Nanobody substitutions against a LytTR family transcriptional regulator

Target, a LytTR family transcriptional regulator from a Bacteroidota bacterium: MEQMPLKWIALPQNGGYVLSDVKDILYCESDGNYSTVYMQDGSRHLACRKLKEMEARLPKECFVRIHHGYLVNLFHVKKYHRGDGGQVELSNGLRLDVSRRKKQAFLERLIVV

Starting nanobody, numbered sequentially along the chain: EVQLQESGGGLVQAGGSLRLSCAASGRTDSIFVMGWFRQAPGKEREFVAEIKRRSGRTYYADSVKGRFTISRDNAKNTVYLQMNSLKPEDTAVYYCAAITIASGRFDYWGQGTQVTVSS

Predicted structure:
Amino acid sequence: MEQMPLKWIALPQNGGYVLSDVKDILYCESDGNYSTVYMQDGSRHLACRKLKEMEARLPKECFVRIHHGYLVNLFHVKKYHRGDGGQVELSNGLRLDVSRRKKQAFLERLIVV
Amino acid sequence: EVQLQESGGGLVQAGGSLRLSCAASGRTDSIFVMGWFRQAPGKEREFVAEIKRRSGRTYYADSVKGRFTISRDNAKNTVYLQMNSLKPEDTAVYYCAAITIASGRFDYWGQGTQVTVSS
């Protein structure tokens, strides 16, 4: 397993890329044919990839699709609130819906005691 | 560089409505989010609403949800804030703001437009 700083994402910017550590991504959100990447520091970046493509490219051990519109970083998920599909709560307090279809796959990523 | 200009503010009675406009000019192709913030006297500036330029997806502060509607006209590089069922606590200077691909944050701001809701 590589050390944490060897997992980099190149986020498009005019004239090149902003290079960021994958661990600093909170979640990605569907934005039509694009995805918005939400960073821990509060910045947002527009990726020229659909969410399904982001899911395929990001480390699967860390990222899980919880909704047709959300791909979350498990290291930043702090709480799960029960409901029909429920909601995750991220380290910044944001709540994101978990779809009914994705609920079981999400819960399987957790060691429930 | 992006410039933002608000319009549509004014005085209105509680329960009334106003529509704010924000026209963007300059390098508008780089904008991917536009939004509205407000600042009441003696308070910190607070988020009101935002809209993504491409998808049209919207987000609202809890205090305005159901009463305010943000919309866009991309051909005119303009966003609107329809404010219904106005309350005295909505009194503030309303600022238009934008996020560009280069900035990733709300780094562009208009000069603000005053909204005053009388009881």
């Amino acid at each position: 397993m590589e050390q944490m700083p060897l997992k980099w994402i190149a986020l498009p910017q005019n004239g090149g890329y902003v290079l960021s550590d994958v661990k600093d991504i909170l979640y990605c959100e569907s934005d039509g044919n694009y995805s918005t990447v939400y960073m821990q520091d509060g910045s947002r970046h527009l990726a020229c990839r659909k969410l399904k493509e982001m899911e395929a490219r990001l480390p699967k051990e860390c990222f899980v699709r919880i909704h047709h519109g959300y791909l979350v970083n498990l290291f930043h998920v702090k709480k799960y609130h029960r409901g029909d599909g429920g909601q995750v709560e991220l380290s910044n307090g944001l709540r994101l819906d978990v779809s009914r279809r994705k609920k079981q796959a999400f819960l399987e990523r957790l060691i429930v005691v | 560089e992006v410039q933002l200009q608000e319009s549509g503010g004014g005085l209105v009675q509680a329960g009334g409505s106003l529509r704010l406009s924000c026209a963007a000019s300059g390098r508008t192709d780089s904008i991917f989010v536009m939004g509205w913030f407000r600042q009441a006297p003696g308070k910190e500036r607070e988020f009101v609403a935002e809209i993504k330029r491409r998808s049209g997806r919207t987000y609202y502060a809890d205090s305005v949800k159901g009463r305010f509607t943000i919309s866009r006209d991309n051909a005119k590089n303009t966003v609107y804030l329809q404010m219904n069922s106005l309350k005295p606590e909505d009194t503030a200077v309303y600022y238009c703001a934008a996020i560009t691909i280069a900035s990733g944050r709300f780094d562009y701001w208009g000069q603000g437009t005053q909204v005053t809701v009388s009881s």

All structures and outcomes here are computed, and none has been confirmed by experiment.

1. R105→G in CDR3 is predicted to reduce binding sharply relative to the reference, initially the starting nanobody. R105 makes a salt bridge and a backbone hydrogen bond to target D41 and rests against target S43. Glycine offers no side chain for these contacts, which may be why the candidate has no reliable pose.

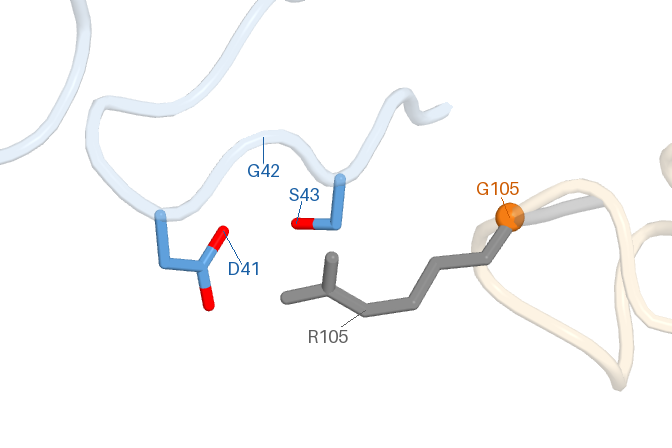
R105→G overlaid on the reference pose near target D41, G42 and S43, with the old side chain gray, the new residue orange and the target blue. Here and below, any dashes link polar atoms that lie close in one sampled model; the text follows the consensus of the predictions, so the two can differ.

2. For K52→V in CDR2, the modelled interface is far worse than the reference's. K52 pairs with target E29 and hydrogen-bonds to target T36 and Y38. No convincing complex forms with valine, perhaps because it has no polar group to offer this patch.

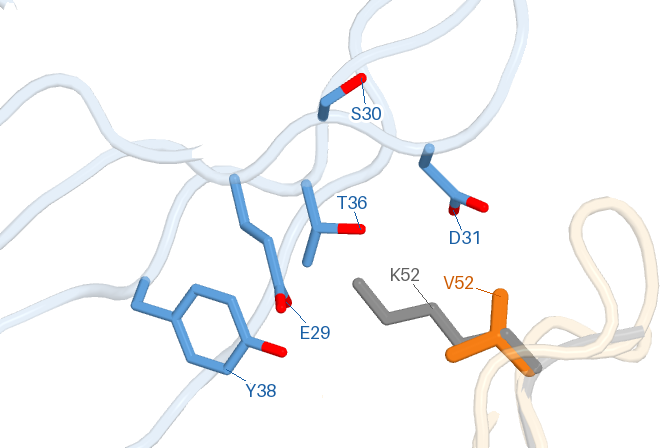
K52→V overlaid on the reference pose, with target E29, D31, T36 and Y38.

3. If G104→D in CDR3 is tested, it is expected to fall far behind the reference. G104 forms a backbone-to-backbone hydrogen bond with target R44, while the candidate's placement is uncertain. A carboxylate may be hard to accommodate so close to the target strand.

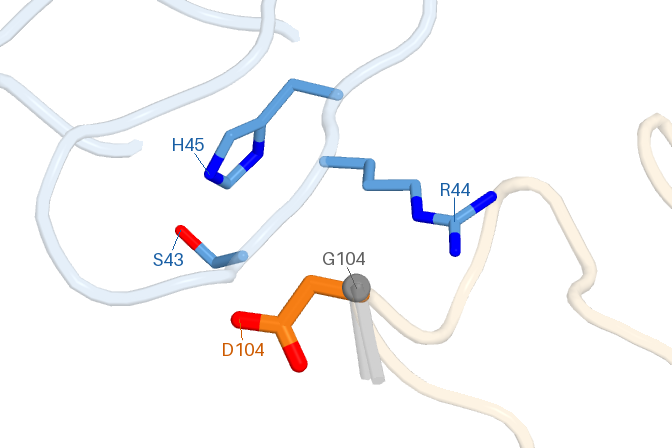
G104→D beside target S43, R44 and H45.

4. The model suggests that R54→L with G104→D greatly hinders recognition. R54, in CDR2, lies against target Y34 in the reference, but this candidate has no dependable pose. G104→D has the same effect alone, so little can be learned about the leucine.

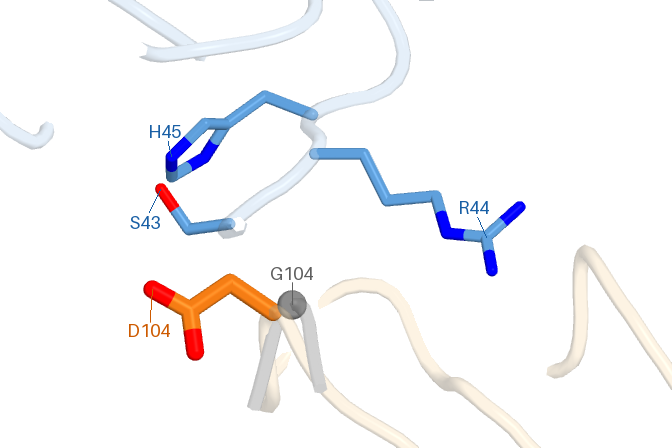
G104→D with target S43, R44 and H45.

5. R54→S with I99→E is predicted to weaken binding greatly. R54 packs against target Y34, and I99 in CDR3 against target R44. The candidate does not dock convincingly. Both substitutions remove hydrocarbon surface, and either could be responsible.

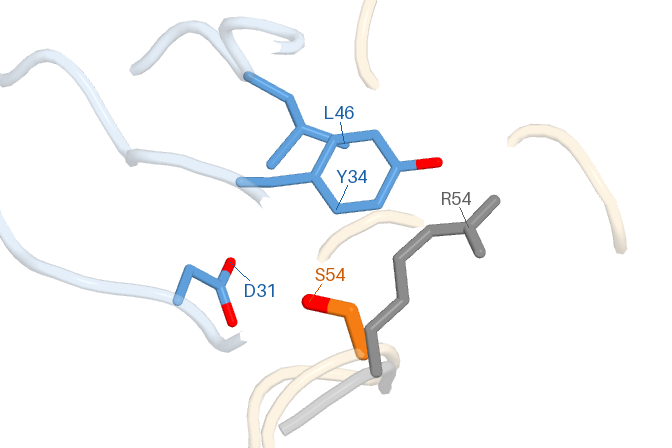
R54→S overlaid on the reference pose near target D31, Y34 and L46.

6. With R54→L and G104→S, the computed interface is better than the reference's. L54 keeps the contact with target Y34 and adds target L46, a natural partner for an aliphatic side chain. S104 preserves the backbone bond to target R44. Only position 104 differs from candidate 4, so serine suits it far better than aspartate, but the gain over the reference cannot be assigned to either substitution. This candidate becomes the reference.

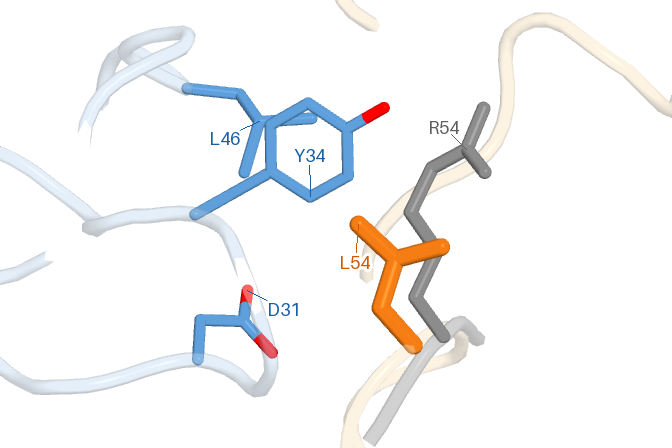
R54→L beside target D31, Y34 and L46.

7. In a test, I99→Y with R105→N would be expected to trail the reference. Y99 still lies against target R44 and adds a hydrogen bond to its backbone. However, N105 makes no lasting contact where arginine held target D41 and S43, and binder S104 loses its backbone bond to R44. These losses plausibly outweigh the new bond.

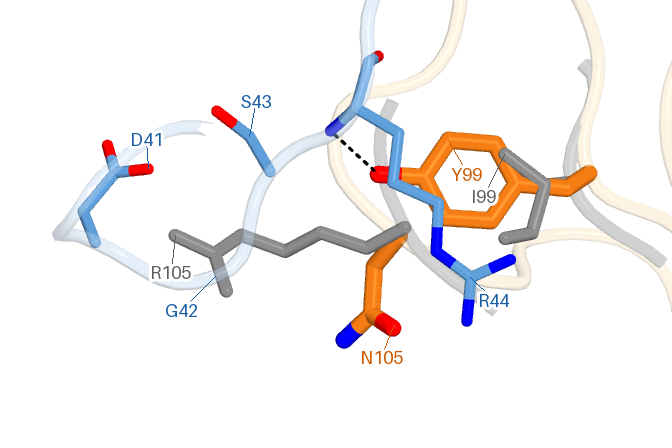
I99→Y and R105→N with target D41, G42, S43 and R44.

8. Modelling suggests that S55→R in CDR2 severely impairs recognition. S55 sits against target D31, hydrogen-bonding to it through both side chain and backbone. Arginine gives no trustworthy pose despite its complementary charge, so small size may matter more here.

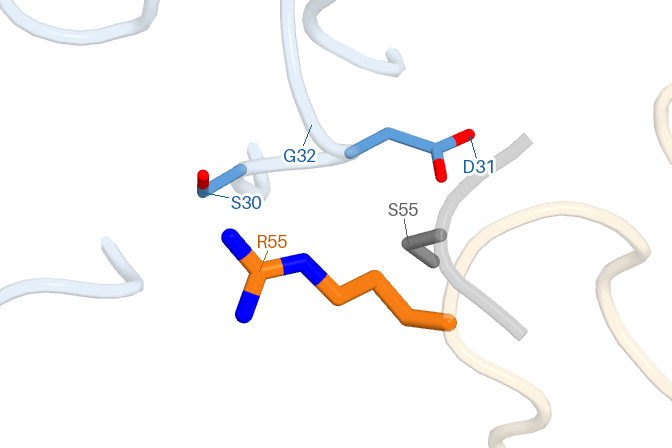
S55→R near target S30, D31 and G32.

9. The predicted effect of L54→W with A102→P is a large loss of binding. L54 touches target Y34 and L46, and A102 in CDR3 makes a backbone hydrogen bond to target Q13. The candidate finds no clear placement. Tryptophan may be too bulky, and proline restricts the backbone and lacks an amide hydrogen, but their effects cannot be separated.

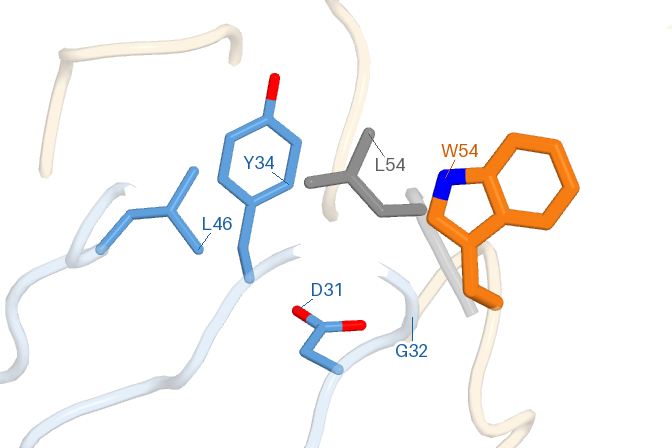
L54→W with target D31, G32, Y34 and L46.

10. For K52→D with A102→Y, the computed interface is much poorer than the reference's, with no reliable pose. Aspartate replaces a lysine that contacts target E29, D31 and T36, and could be repelled by the two acids. Tyrosine adds bulk where A102 bonds to target Q13. Either could cause the loss.

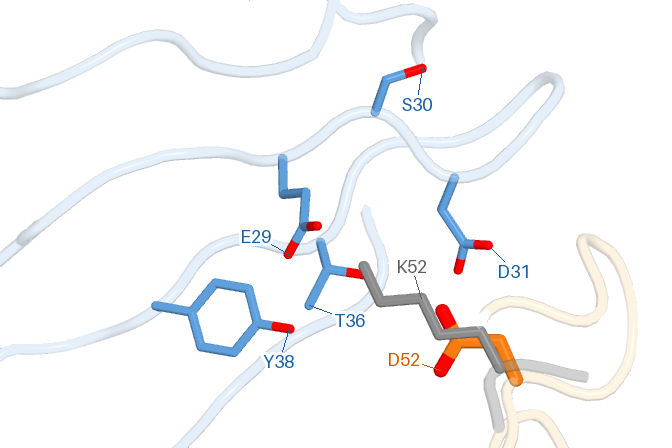
K52→D among target E29, D31, T36 and Y38.

11. Y59→W with I99→L is expected to finish well behind the reference. In CDR2, W59 trades tyrosine's hydrogen bond to target E29 for packing against target Y38 and L94, while L99 still touches target R44. Binder K52 gains a salt bridge to target D31, but binder L54 and S55 lose their packing on target L46 and D31, respectively. CDR2 may be sitting less snugly, though neither substitution is isolated.

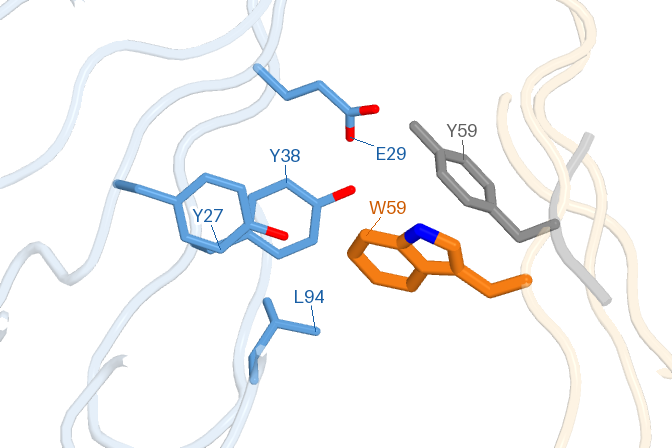
Y59→W near target Y27, E29, Y38 and L94.

12. The model suggests that K52→S with L54→V enhances recognition. S52 gives up lysine's bonds to target E29 and T36 and hydrogen-bonds to target D31. V54 keeps target Y34 and L46 and also touches D31. Binder Y59 now packs against E29, while binder S55 loses its backbone bond to D31. The smaller side chains may let the loop fit better. This candidate becomes the reference.

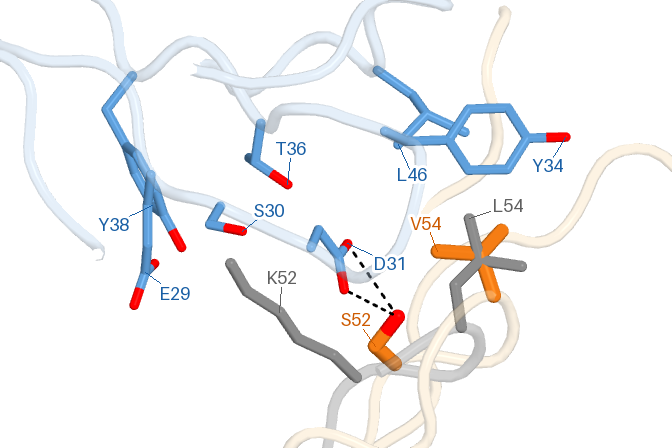
K52→S and L54→V with target E29, D31, Y34, T36, Y38 and L46.

13. R57→Y in CDR2 is predicted to cut binding substantially. R57 forms salt bridges with target E29 and D31, packs against both and hydrogen-bonds to the backbone of target S30. Tyrosine yields no credible pose, suggesting that this acidic patch needs the positive charge.

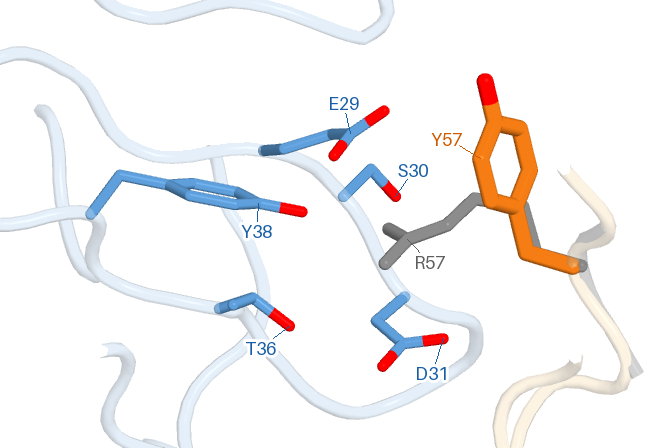
R57→Y overlaid on the reference pose near target E29, S30 and D31.

14. With S52→K, the modelled interface is worse than the reference's. Lysine replaces serine's bond to target D31 with its original bonds to target E29, T36 and Y38, and binder S55 regains its backbone bond to D31. Yet binder V54 loses target L46, and binder Y59 no longer packs against E29. Alongside V54, then, serine is preferred, perhaps because it leaves its neighbors room to pack while supplying a polar group that valine in candidate 2 lacks.

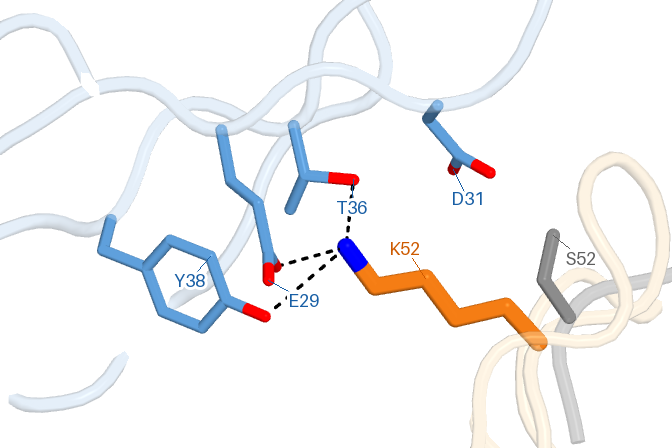
S52→K with target E29, D31, T36 and Y38.

15. If S52→G with S104→N is tested, it is expected to lag far behind the reference. S52 bonds to target D31, and S104 to target H45 and the backbone of target R44. The candidate has no settled pose. Glycine removes a hydroxyl and asparagine may crowd the target strand, so the cause is ambiguous.

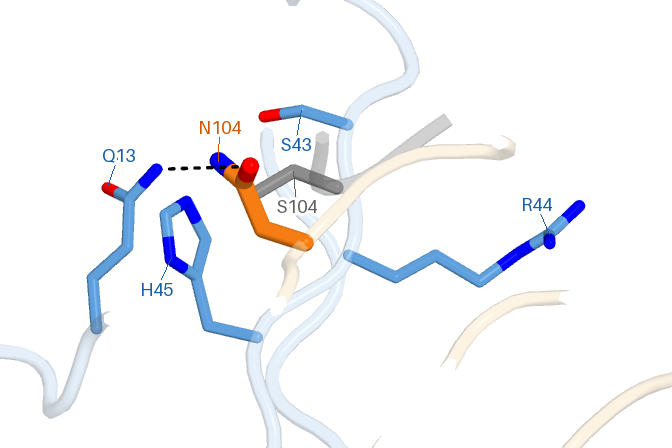
S104→N near target Q13, S43, R44 and H45.

16. Modelling suggests that I99→L strongly hinders recognition. Leucine still touches target R44, but three other binder residues lose contacts: F32 in CDR1 with R44, V54 with target L46, and S104 with target H45. Isoleucine's β-branched shape may support the surrounding loops. This substitution could also account for candidate 11.

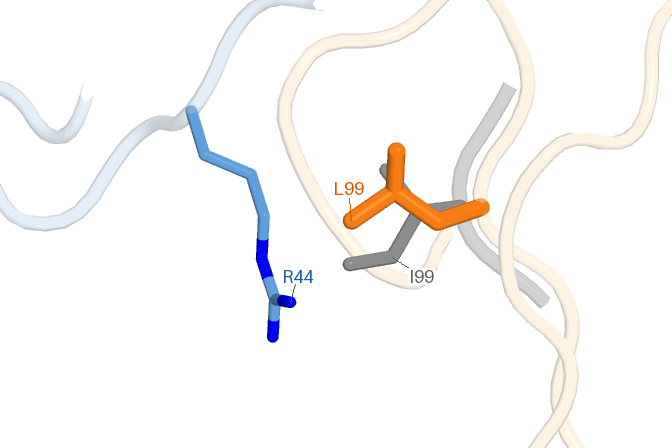
I99→L beside target R44.

17. The computed effect of I101→S in CDR3 is a steep drop in binding. I101 rests against target Q13, and with serine the pose becomes unreliable. That contact seems too modest to explain the loss fully, so isoleucine may also help shape the loop.

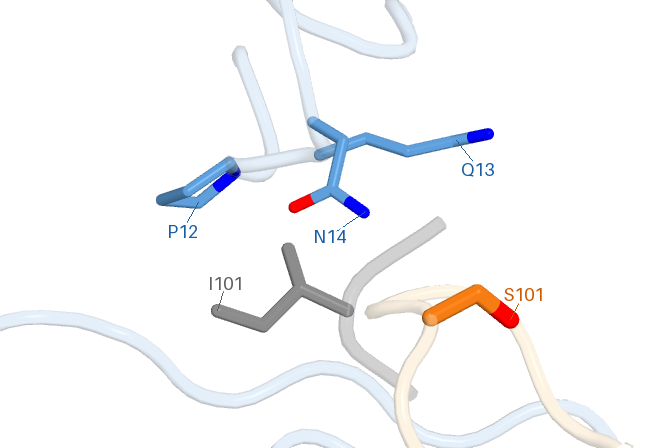
I101→S near target P12, Q13 and N14.

18. For Y59→H, the predicted interface is better than the reference's. Histidine keeps the hydrogen bond to target E29 but loses tyrosine's packing against it. A smaller polar ring may suit this acidic site, though the contacts do not explain the gain. The substitution is kept.

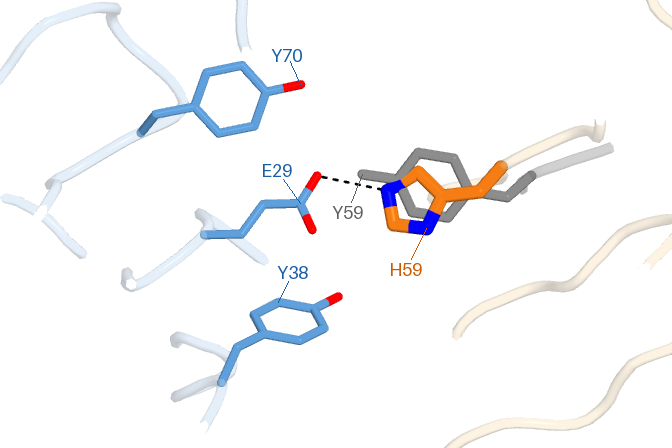
Y59→H with target E29, Y38 and Y70.

Candidate 18 is the best overall. It carries K52→S, R54→V, Y59→H and G104→S, and is confidently modelled and predicted to bind far better than the starting nanobody.

Final sequence: EVQLQESGGGLVQAGGSLRLSCAASGRTDSIFVMGWFRQAPGKEREFVAEISRVSGRTHYADSVKGRFTISRDNAKNTVYLQMNSLKPEDTAVYYCAAITIASSRFDYWGQGTQVTVSS

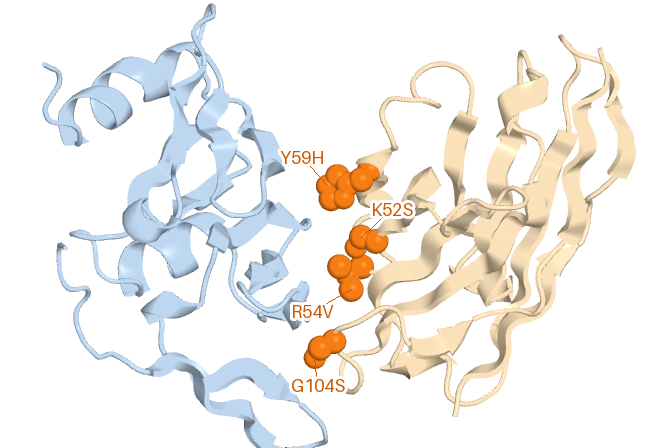
The final complex, with the target pale blue, the binder pale orange and the side chains that differ from the start as orange spheres.

The predictions favor a binder that engages two neighboring regions of this target. At target E29 and D31, they favor a positively charged R57 in CDR2, supported by small hydroxyl side chains at 52 and 55 and histidine at 59. A compact aliphatic residue at binder position 54 covers target Y34 and L46.

Along target D41 to L46, they favor R105 to pair with D41, a small neutral residue at 104 whose backbone bonds to R44, and isoleucine at 99. Binder F32 packs against target R44, H45 and L46, and binder E50 forms a salt bridge with R44, though neither is varied here. Near target Q13, I101 is worth keeping, and A102 supplies a backbone hydrogen bond.

The predictions argue against removing arginine at binder positions 57 or 105, and against valine at 52, arginine at 55, leucine at 99, serine at 101 and aspartate at 104. Fit appears to matter as much as charge, since even lysine at 52, with its salt bridge, is predicted to do worse than serine in the refined loop.